Engineer: This site mixes oily side chains with charged and amide groups on a mostly helical surface, so an antibody must cover the former without stranding the latter. The target is a Cdc37 C-terminal domain-containing protein from Rhabditida.

Target: MLVYRFRAADPSYAKMFRQEVDAFCDRLRKRGKDKRDAAIAEYETEEKAKRIAASPGGMDPQEVYESLPEDMRAAFDSQEVARLQEVAEKMDREVFTYHLQRCIDSGLWIPDANAAKEETVNNN

Starting Fv: VH: QVQLQQPGAELVKPGASVKLSCKASGYVFNANTMNWVKQRPGQGLEWIGNIFVVLRYVHYNEKFKNKATLTVDTSSSTAYMQLSSLTSDDSAVYYCANRFLALMYWGQGTLVTVSA VL: DIVMTQAAPSVPVTPGESVSISCRSSKSVLTDSGTNSLYWFLQRPGQSPQLLIYRASTRFSGVPDRFSGSGSGTAFTLRISRVEAEDVGVYYCLQGVEYPDTFGAGTKLELK

A model of the two together, with the target as the first chain:
């Protein structure tokens, strides 16, 4: 069983969000370009504020996800702990821990605080 | 301020195992690593391994992979190292050292004495 | 494994003098992000090691400015200007770019 929970890292979630924004834009299309652009900006600002308010450390999970190194993003997309551990083996340790901390603070990754004690993955 | 608390000494018999603790305070156990270092009396420092605390991913120095086992208990903010099949060569001071980004903070060390 | 070489096992100094301690690596310690993963520690008699310098040249908080680090790639120097009695101890370099992490053998600073 996975110790981690992955949120907002799912590619289908990002696609669904984009589709939702597109539908909103279509409904406003006939009101003129200036109103459409303002409504889109307000919606995006409100959604960002909601994500930050829900985060454990006040970071936007969407911005954190988009800023991840390609290898880390791919590991989160796979939803496999083993792939994230492979990245931890290869990546510059300072860079990896910087981004991993941002994933925790944004809620993109939620470590299971009640996970079984003394669990380890041996790297040879 | 980061502080790592280790017991001062352990006296153990050959062939036994010992589990050394390193209790962290002054920060949250997050995206950092806990490192373990051996120092025999009057000798230099030798890296044993580390554990990515929340990822629970361990990397061992090949020399110690059959001697040391690294674990963590996040609920108590404590890292552990178990040393098995103890011999007199294992008599040393063992340090834990926390690495967060580029910074390292050391515990005061536990003196392990293996004596019949 | 990256071998870290501190060629001088000890260096005697007179208080007020300046001293340099060298550390060489068998392979570059430059990370993919462009920093040198090179540390300097001081271990005073009877104490645990303490961090002096990280990223080859950045002083840790609270370390006096008479300590400075320099170098890049494979050759590194810790300079101590105006040595004080409290600077006595063993100085270790460490690389953290590649597993396993490896220390130099240490350089003991002794007052005359």
């Amino acid at each position: 069983m996975l110790v981690y929970r992955f949120r907002a890292a799912d590619p289908s979630y990002a696609k669904m969000f984009r589709q939702e924004v597109d539908a909103f834009c279509d409904r406003l299309r006939k009101r003129g370009k200036d109103k459409r652009d303002a409504a889109i900006a307000e919606y995006e600002t409100e959604e960002k504020a909601k994500r930050i308010a829900a985060s454990p450390g006040g970071m936007d999970p969407q911005e954190v996800y988009e800023s991840l190194p390609e290898d880390m993003r791919a590991a989160f997309d796979s939803q496999e702990v083993a792939r994230l551990q492979e990245v931890a083996e290869k990546m510059d340790r300072e860079v990896f821990t910087y981004h991993l901390q941002r994933c925790i603070d944004s809620g993109l990754w939620i470590p299971d605080a009640n996970a079984a004690k003394e669990e380890t993955v041996n790297n040879n | 301020q980061v502080q790592l608390q280790q017991p001062g000494a352990e006296l153990v018999k050959p062939g036994a195992s010992v589990k050394l603790s390193c209790k962290a305070s002054g920060y949250v156990f997050n995206a950092n690593t806990m490192n373990w270092v051996k120092q025999r009396p009057g000798q230099g420092l030798e890296w044993i391994g580390n554990i990515f605390v929340v990822l629970r991913y361990v990397h061992y120095n090949e020399k110690f992979k059959n001697k040391a086992t690294l674990t963590v208990d996040t609920s108590s903010s404590t890292a552990y190292m178990q040393l098995s099949s103890l011999t007199s060569d294992d008599s040393a001071v063992y340090y834990c050292a926390n690495r967060f980004l580029a910074l390292m903070y050391w515990g005061q060390g536990t003196l392990v004495t293996v004596s019949a | 494994d990256i071998v870290m070489t501190q060629a001088a096992p000890s260096v005697p100094v007179t208080p007020g003098e300046s001293v340099s301690i060298s550390c060489r690596s068998s392979k570059s310690v430059l990370t993919d992000s462009g920093t040198n993963s090179l540390y300097w520690f001081l271990q005073r008699p009877g104490q645990s090691p303490q961090l002096l310098i990280y990223r080859a040249s950045t002083r840790f908080s609270g370390v006096p400015d008479r300590f400075s680090g320099s170098g890049s790639g494979t050759a590194f120097t810790l300079r101590i200007s105006r040595v004080e009695a409290e600077d006595v101890g063993v100085y270790y370099c460490l690389q953290g770019v590649e597993y396993p992490d490896t220390f130099g053998a240490g350089t003991k600073l002794e007052l005359k």

Analyst: Every structure and effect here comes from computational prediction, not measurement. Numbering is sequential along each chain. HC and LC mark the antibody's heavy and light chains, and unprefixed residues are the target's.

Engineer: Take HC Leu55→Ile + HC Tyr57→Ala + LC Ser33→Val. HC Leu55 rests against Leu84 and Phe96, HC Tyr57 reaches Gln85, Glu89 and the target's tail, and LC Ser33 hydrogen-bonds to Asp92. Does this help or harm predicted binding?

Analyst: It harms it greatly, leaving no reliable pose. Reshaping a hydrophobic contact, removing a ring and losing a hydroxyl could each contribute.

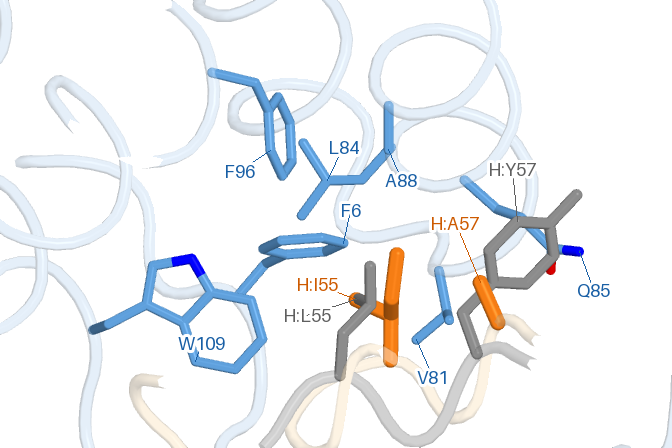
HC Leu55→Ile and HC Tyr57→Ala near Leu84, Gln85 and Phe96, with old side chains gray, new ones orange and target residues blue. Dashes in these pictures mark polar contacts in a single prediction; some don't hold up in repeat predictions, and the text doesn't count them.

Engineer: LC Gly96 hydrogen-bonds to Arg93 through its backbone, and LC Asp101 forms a salt bridge with it. Is the target predicted to be bound less tightly after LC Gly96→Leu + LC Asp101→Glu?

Analyst: Yes, far less, and the model cannot place the antibody confidently. The charge is preserved, so added bulk or reach around Arg93 may be the trouble.

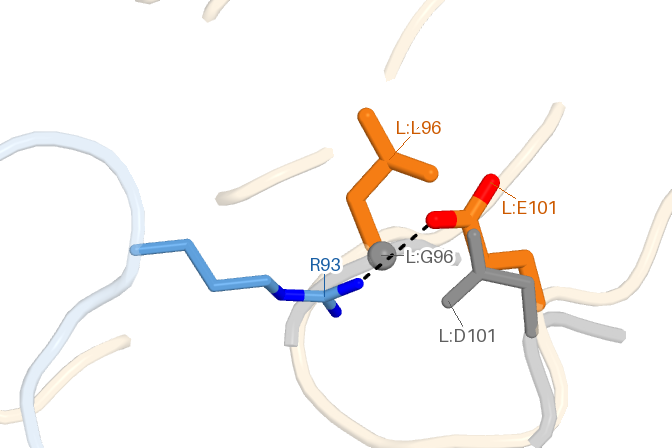
LC Gly96→Leu and LC Asp101→Glu beside Arg93.

Engineer: Consider HC Asn50→Ile + HC Val54→Thr + HC Phe100→Ala. The old residues respectively graze Arg93, lie against Trp109 and Pro111, and brush Gln101. Stronger or weaker in the prediction?

Analyst: Much weaker, it seems, with no dependable pose. Threonine brings a hydroxyl to a nonpolar patch, but the other substitutions could equally disturb the loops.

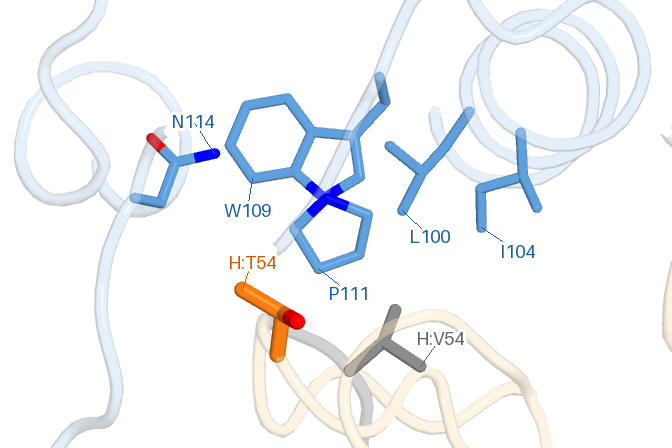
HC Val54→Thr near Trp109 and Pro111.

Engineer: HC Phe29 has no lasting target contact. Does HC Phe29→Gly make the modelled binder less effective?

Analyst: No, more effective, and it becomes the running best. The glycine only skims Gln101, but neighbouring HC Asn30 gains hydrogen bonds to Gln101 and contact with Ile104. Glycine's flexibility probably lets the loop settle closer.

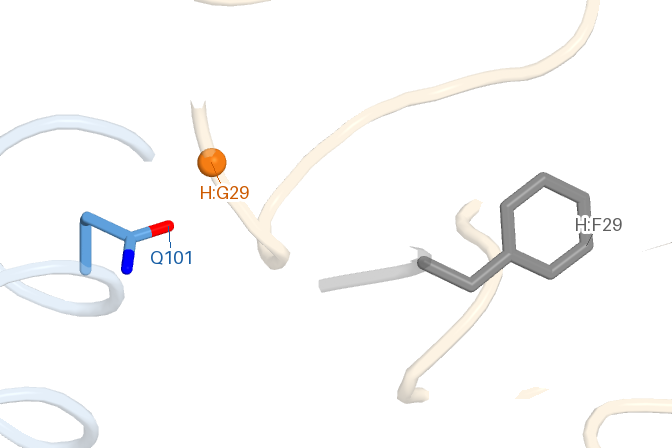
HC Phe29→Gly near Gln101, with the old binder laid onto the new pose.

Engineer: HC Tyr57 now touches Gln85 and hydrogen-bonds to Glu89 and Asn123, while HC Val58 brushes the tail. Does HC Tyr57→Leu + HC Val58→Ile help or harm?

Analyst: It helps predicted binding, and both carry forward. HC Leu57 keeps the Gln85 contact, HC Ile58 makes no consistent contact, and HC Tyr60 leaves Asn124. The tail contacts look dispensable, though losing them doesn't explain the gain.

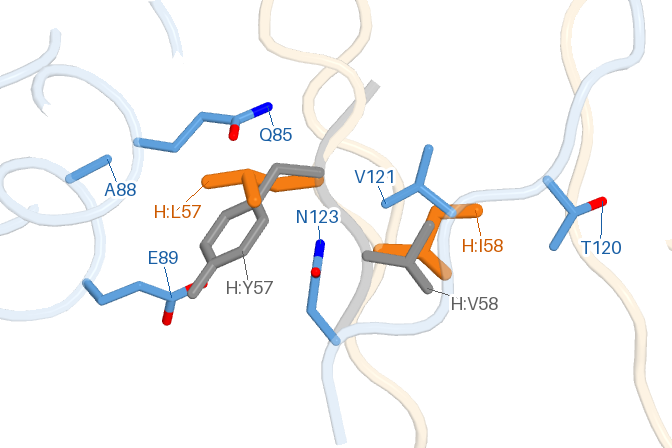
HC Tyr57→Leu and HC Val58→Ile near Gln85, Glu89 and Asn123.

Engineer: HC Arg56 leans on Leu2, and LC Ser33 bonds to Asp92. Is a looser hold expected after HC Arg56→Gly + LC Ser33→Tyr?

Analyst: No, about the same, so the running best stands. The glycine loses contact, while the tyrosine lies against Asp92 and Val95, perhaps compensating for the lost hydrogen bond.

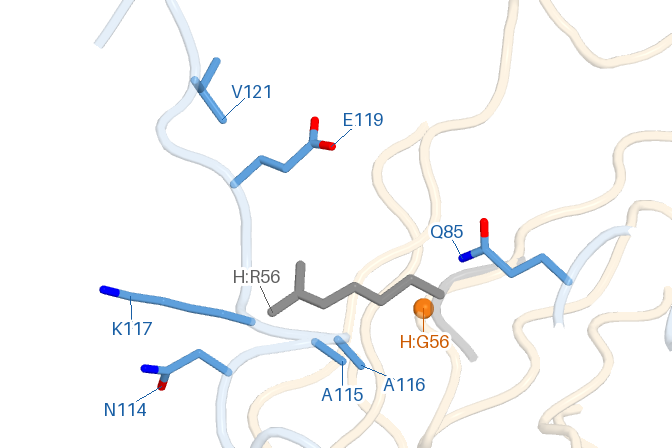
HC Arg56→Gly near Gln85 and target residues Asn114 to Lys117.

Engineer: HC Val28 makes no regular contact. Would HC Val28→Thr be a stronger or weaker candidate?

Analyst: Neither; predicted binding seems equivalent, and it isn't kept. Threonine also stays clear of the target, which probably explains the indifference.

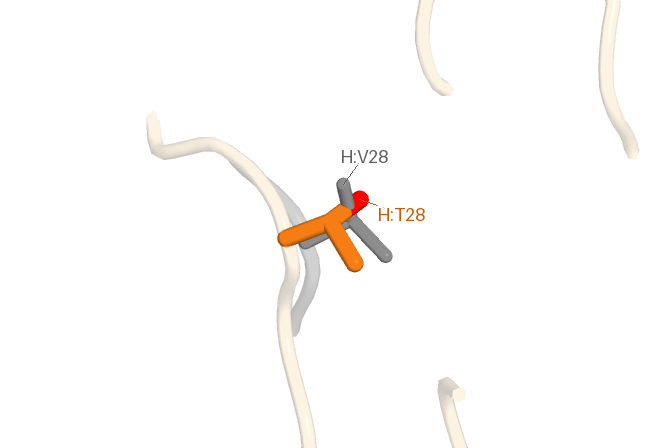
HC Val28→Thr, with no target residue close enough to draw.

Engineer: LC Tyr99 lies against Arg93. Does LC Tyr99→Ala render the binder less effective?

Analyst: Yes, far less in the prediction, which finds no convincing pose. This lone substitution shows that the tyrosine matters. An aromatic ring can shelter arginine's flat, charged end, and a methyl group cannot.

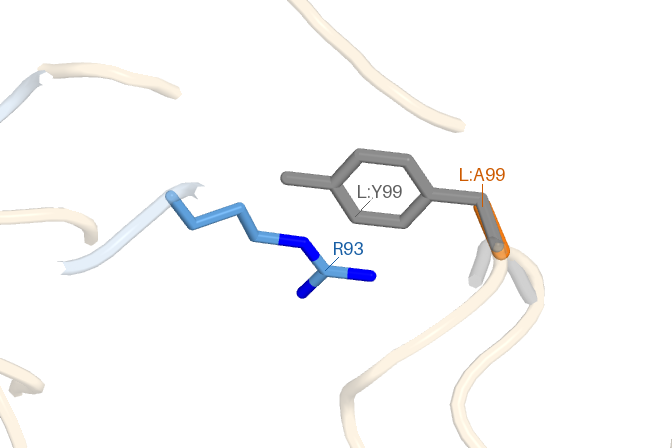
LC Tyr99→Ala beside Arg93, with the variant laid onto the earlier pose.

Engineer: What about HC Ala31→Pro + HC Val54→Thr + HC Ile58→Thr? HC Ala31 touches Leu100 and bonds to Gln101 through its backbone. HC Val54 meets Trp109 and Pro111, with a backbone bond to Tyr4. HC Ile58 has no firm contact. Help or harm?

Analyst: Severe predicted harm, with the placement uncertain. Proline restricts the backbone and lacks an amide hydrogen, which could upset the Gln101 bond. HC Val54→Thr again accompanies a loss, but is never isolated.

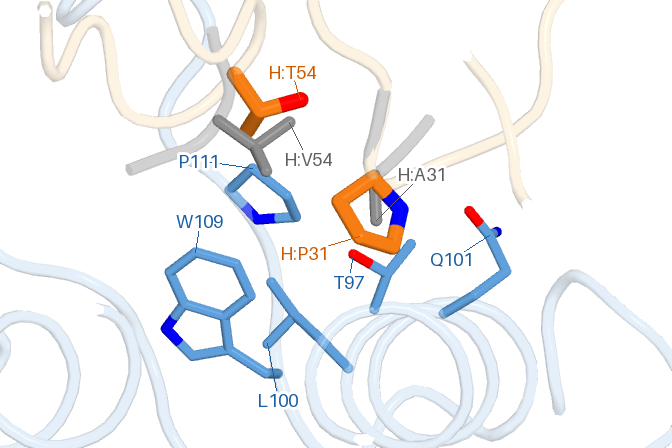
HC Ala31→Pro and HC Val54→Thr near Leu100, Gln101, Trp109 and Pro111, with the variant laid onto the earlier pose.

Engineer: HC Gly29 skims Gln101, HC Ala31 sits against Leu100 and Gln101, and HC Leu57 meets Gln85. Does the modelled grip loosen after HC Gly29→His + HC Ala31→Tyr + HC Leu57→Gly?

Analyst: Yes, greatly, and no trustworthy pose emerges. Two rings may crowd a loop lying close to the helix, while glycine strips away the side chain facing Gln85.

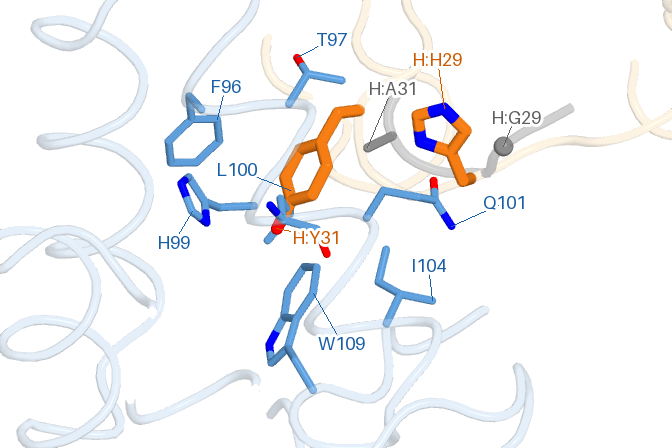
HC Ala31→Tyr and HC Gly29→His near Leu100, Gln101 and Ile104, with the variant laid onto the earlier pose.

Engineer: HC Asn30 and HC Ala31 both bond to Gln101, and touch Ile104 and Leu100 respectively. Is HC Asn30→Ser + HC Ala31→Asn stronger or weaker?

Analyst: Far weaker, the prediction suggests, without a settled pose. Serine may fall short of Ile104. Every replacement for HC Ala31 is larger and accompanies a loss, hinting at limited room, though none comes alone.

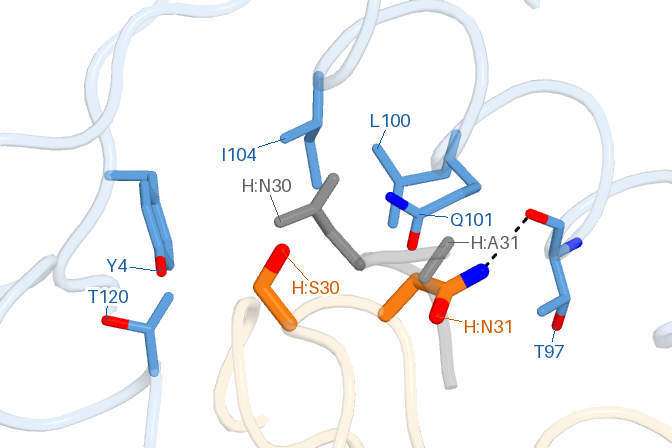
HC Ala31→Asn and HC Asn30→Ser near Leu100, Gln101 and Ile104.

Engineer: HC Leu57 rests against Gln85. Is HC Leu57→Asn expected to make binding less effective?

Analyst: Yes, much less. Asparagine hydrogen-bonds to Glu89 and the Gln85 backbone, but the pose shifts and HC Leu101 loses Thr97 and Tyr98. The new bonds apparently cost packing elsewhere. Since tyrosine also bonds to Glu89 and is tolerated, the position may need nonpolar bulk.

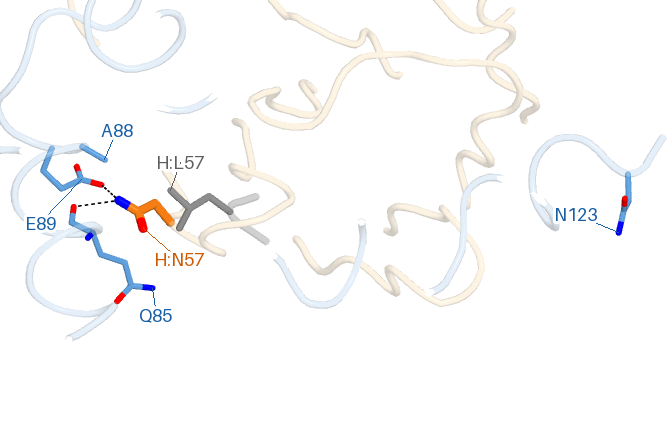
HC Leu57→Asn near Gln85, Ala88 and Glu89.

Engineer: Take HC Asn30→Leu + HC Leu103→Ile + LC Asp32→Ser. Only HC Asn30 has steady contacts, with Gln101 and Ile104. Does this help or harm?

Analyst: It helps predicted binding, and all three join the running best. HC Leu30 gives up the side-chain bond to Gln101 but keeps the backbone bond and the Ile104 contact. HC Ile103 stays off the target, LC Ser32 grazes Asp92, and HC Leu57 leaves Gln85. Leucine may suit Ile104 better, or removing an acid near Asp92 may ease repulsion; neither is isolated.

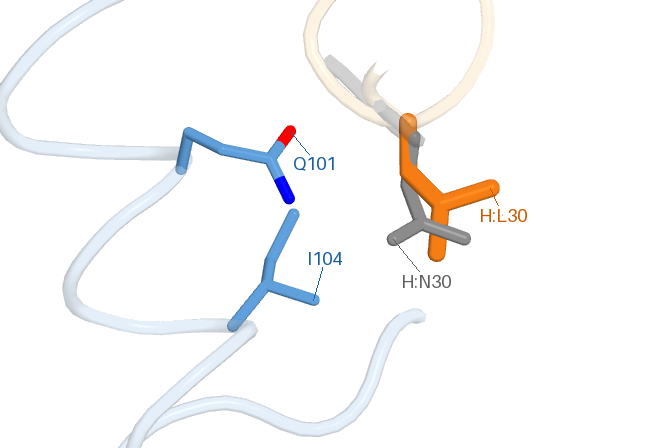
HC Asn30→Leu beside Gln101 and Ile104.

Engineer: HC Leu55 nestles among Leu84, Phe96, Leu100 and Trp109, with a backbone bond to Gln85. LC Arg55 pairs with Glu94, and LC Glu98 brushes Arg93. Is the target held less tightly after HC Leu55→Ser + LC Arg55→Tyr + LC Glu98→Tyr?

Analyst: Yes, far less by prediction, with no credible pose. Serine probably leaves the hydrophobic cluster unfilled, although two charges disappear as well.

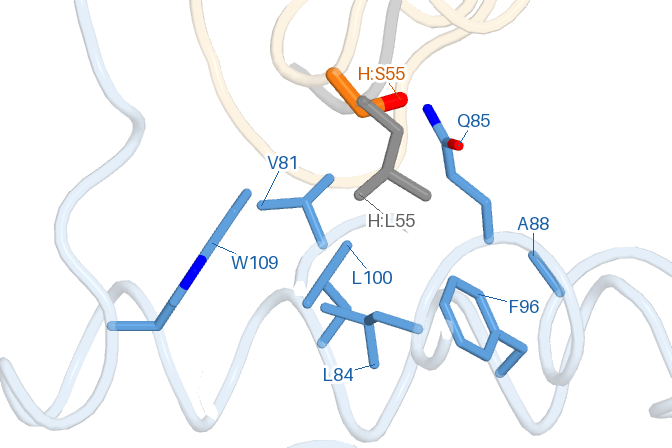
HC Leu55→Ser amid Leu84, Phe96, Leu100 and Trp109, with the variant laid onto the earlier pose.

Engineer: LC Ser32 just reaches Asp92. Would LC Ser32→Asn be stronger or weaker?

Analyst: Neither; the predictions look alike, so serine stays. Asparagine only brushes Lys90 and Asp92, suggesting that either neutral polar residue suits this edge.

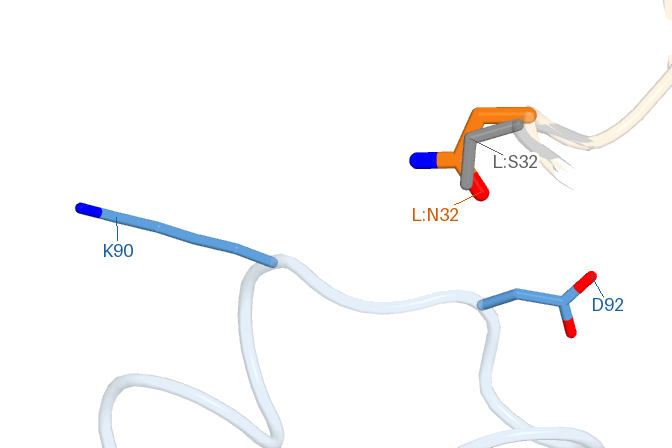
LC Ser32→Asn near Lys90 and Asp92.

Engineer: LC Arg55 forms a salt bridge with Glu94. Does LC Arg55→His render the binder less effective?

Analyst: No, it is predicted to be about equally effective, and arginine stays. Histidine touches and hydrogen-bonds to Glu94, and LC Tyr39 adds another bond, apparently making up for the salt bridge.

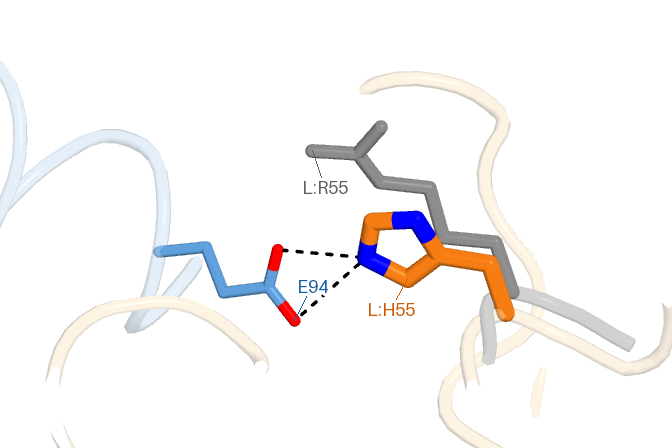
LC Arg55→His beside Glu94.

Engineer: Which design is best overall?

Analyst: The one carrying HC Phe29→Gly + HC Asn30→Leu + HC Tyr57→Leu + HC Val58→Ile + HC Leu103→Ile + LC Asp32→Ser. It is predicted to bind far better than the start, with moderate confidence in the interface.

Final Fv: VH: QVQLQQPGAELVKPGASVKLSCKASGYVGLANTMNWVKQRPGQGLEWIGNIFVVLRLIHYNEKFKNKATLTVDTSSSTAYMQLSSLTSDDSAVYYCANRFLAIMYWGQGTLVTVSA VL: DIVMTQAAPSVPVTPGESVSISCRSSKSVLTSSGTNSLYWFLQRPGQSPQLLIYRASTRFSGVPDRFSGSGSGTAFTLRISRVEAEDVGVYYCLQGVEYPDTFGAGTKLELK

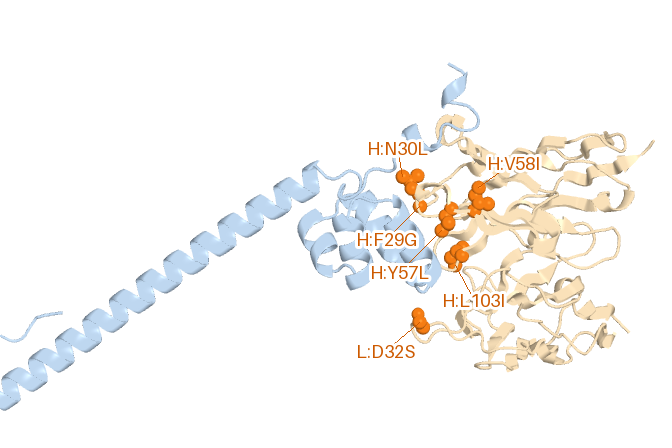
The final complex, with target pale blue, binder pale orange and side chains that differ from the start as orange spheres.

Engineer: What does this target want from a binder?

Analyst: The predictions favor nonpolar cover for Leu84, Phe96, Leu100, Trp109 and Pro111, supplied by HC Phe52, HC Val54 and HC Leu55, with HC Leu101 against Thr97 and Tyr98. Near Gln101 and Ile104, they favor flexible HC Gly29, followed by HC Leu30 and small HC Ala31, both bonding through their backbones.

At Arg93, they favor the ring of LC Tyr99, the backbone of LC Gly96 and the charge of LC Asp101. Glu94 accepts arginine or histidine at LC 55, while Asp92 takes hydrogen bonds from LC Thr31 and LC Ser33. Beside Glu89, HC Leu57 is favored, with HC His59 supplying the hydrogen bond.

The clearest things to avoid are alanine at LC 99 and asparagine at HC 57. Combined substitutions also caution, less firmly, against enlarging HC Ala31, crowding Arg93 or putting polar groups into the hydrophobic cluster.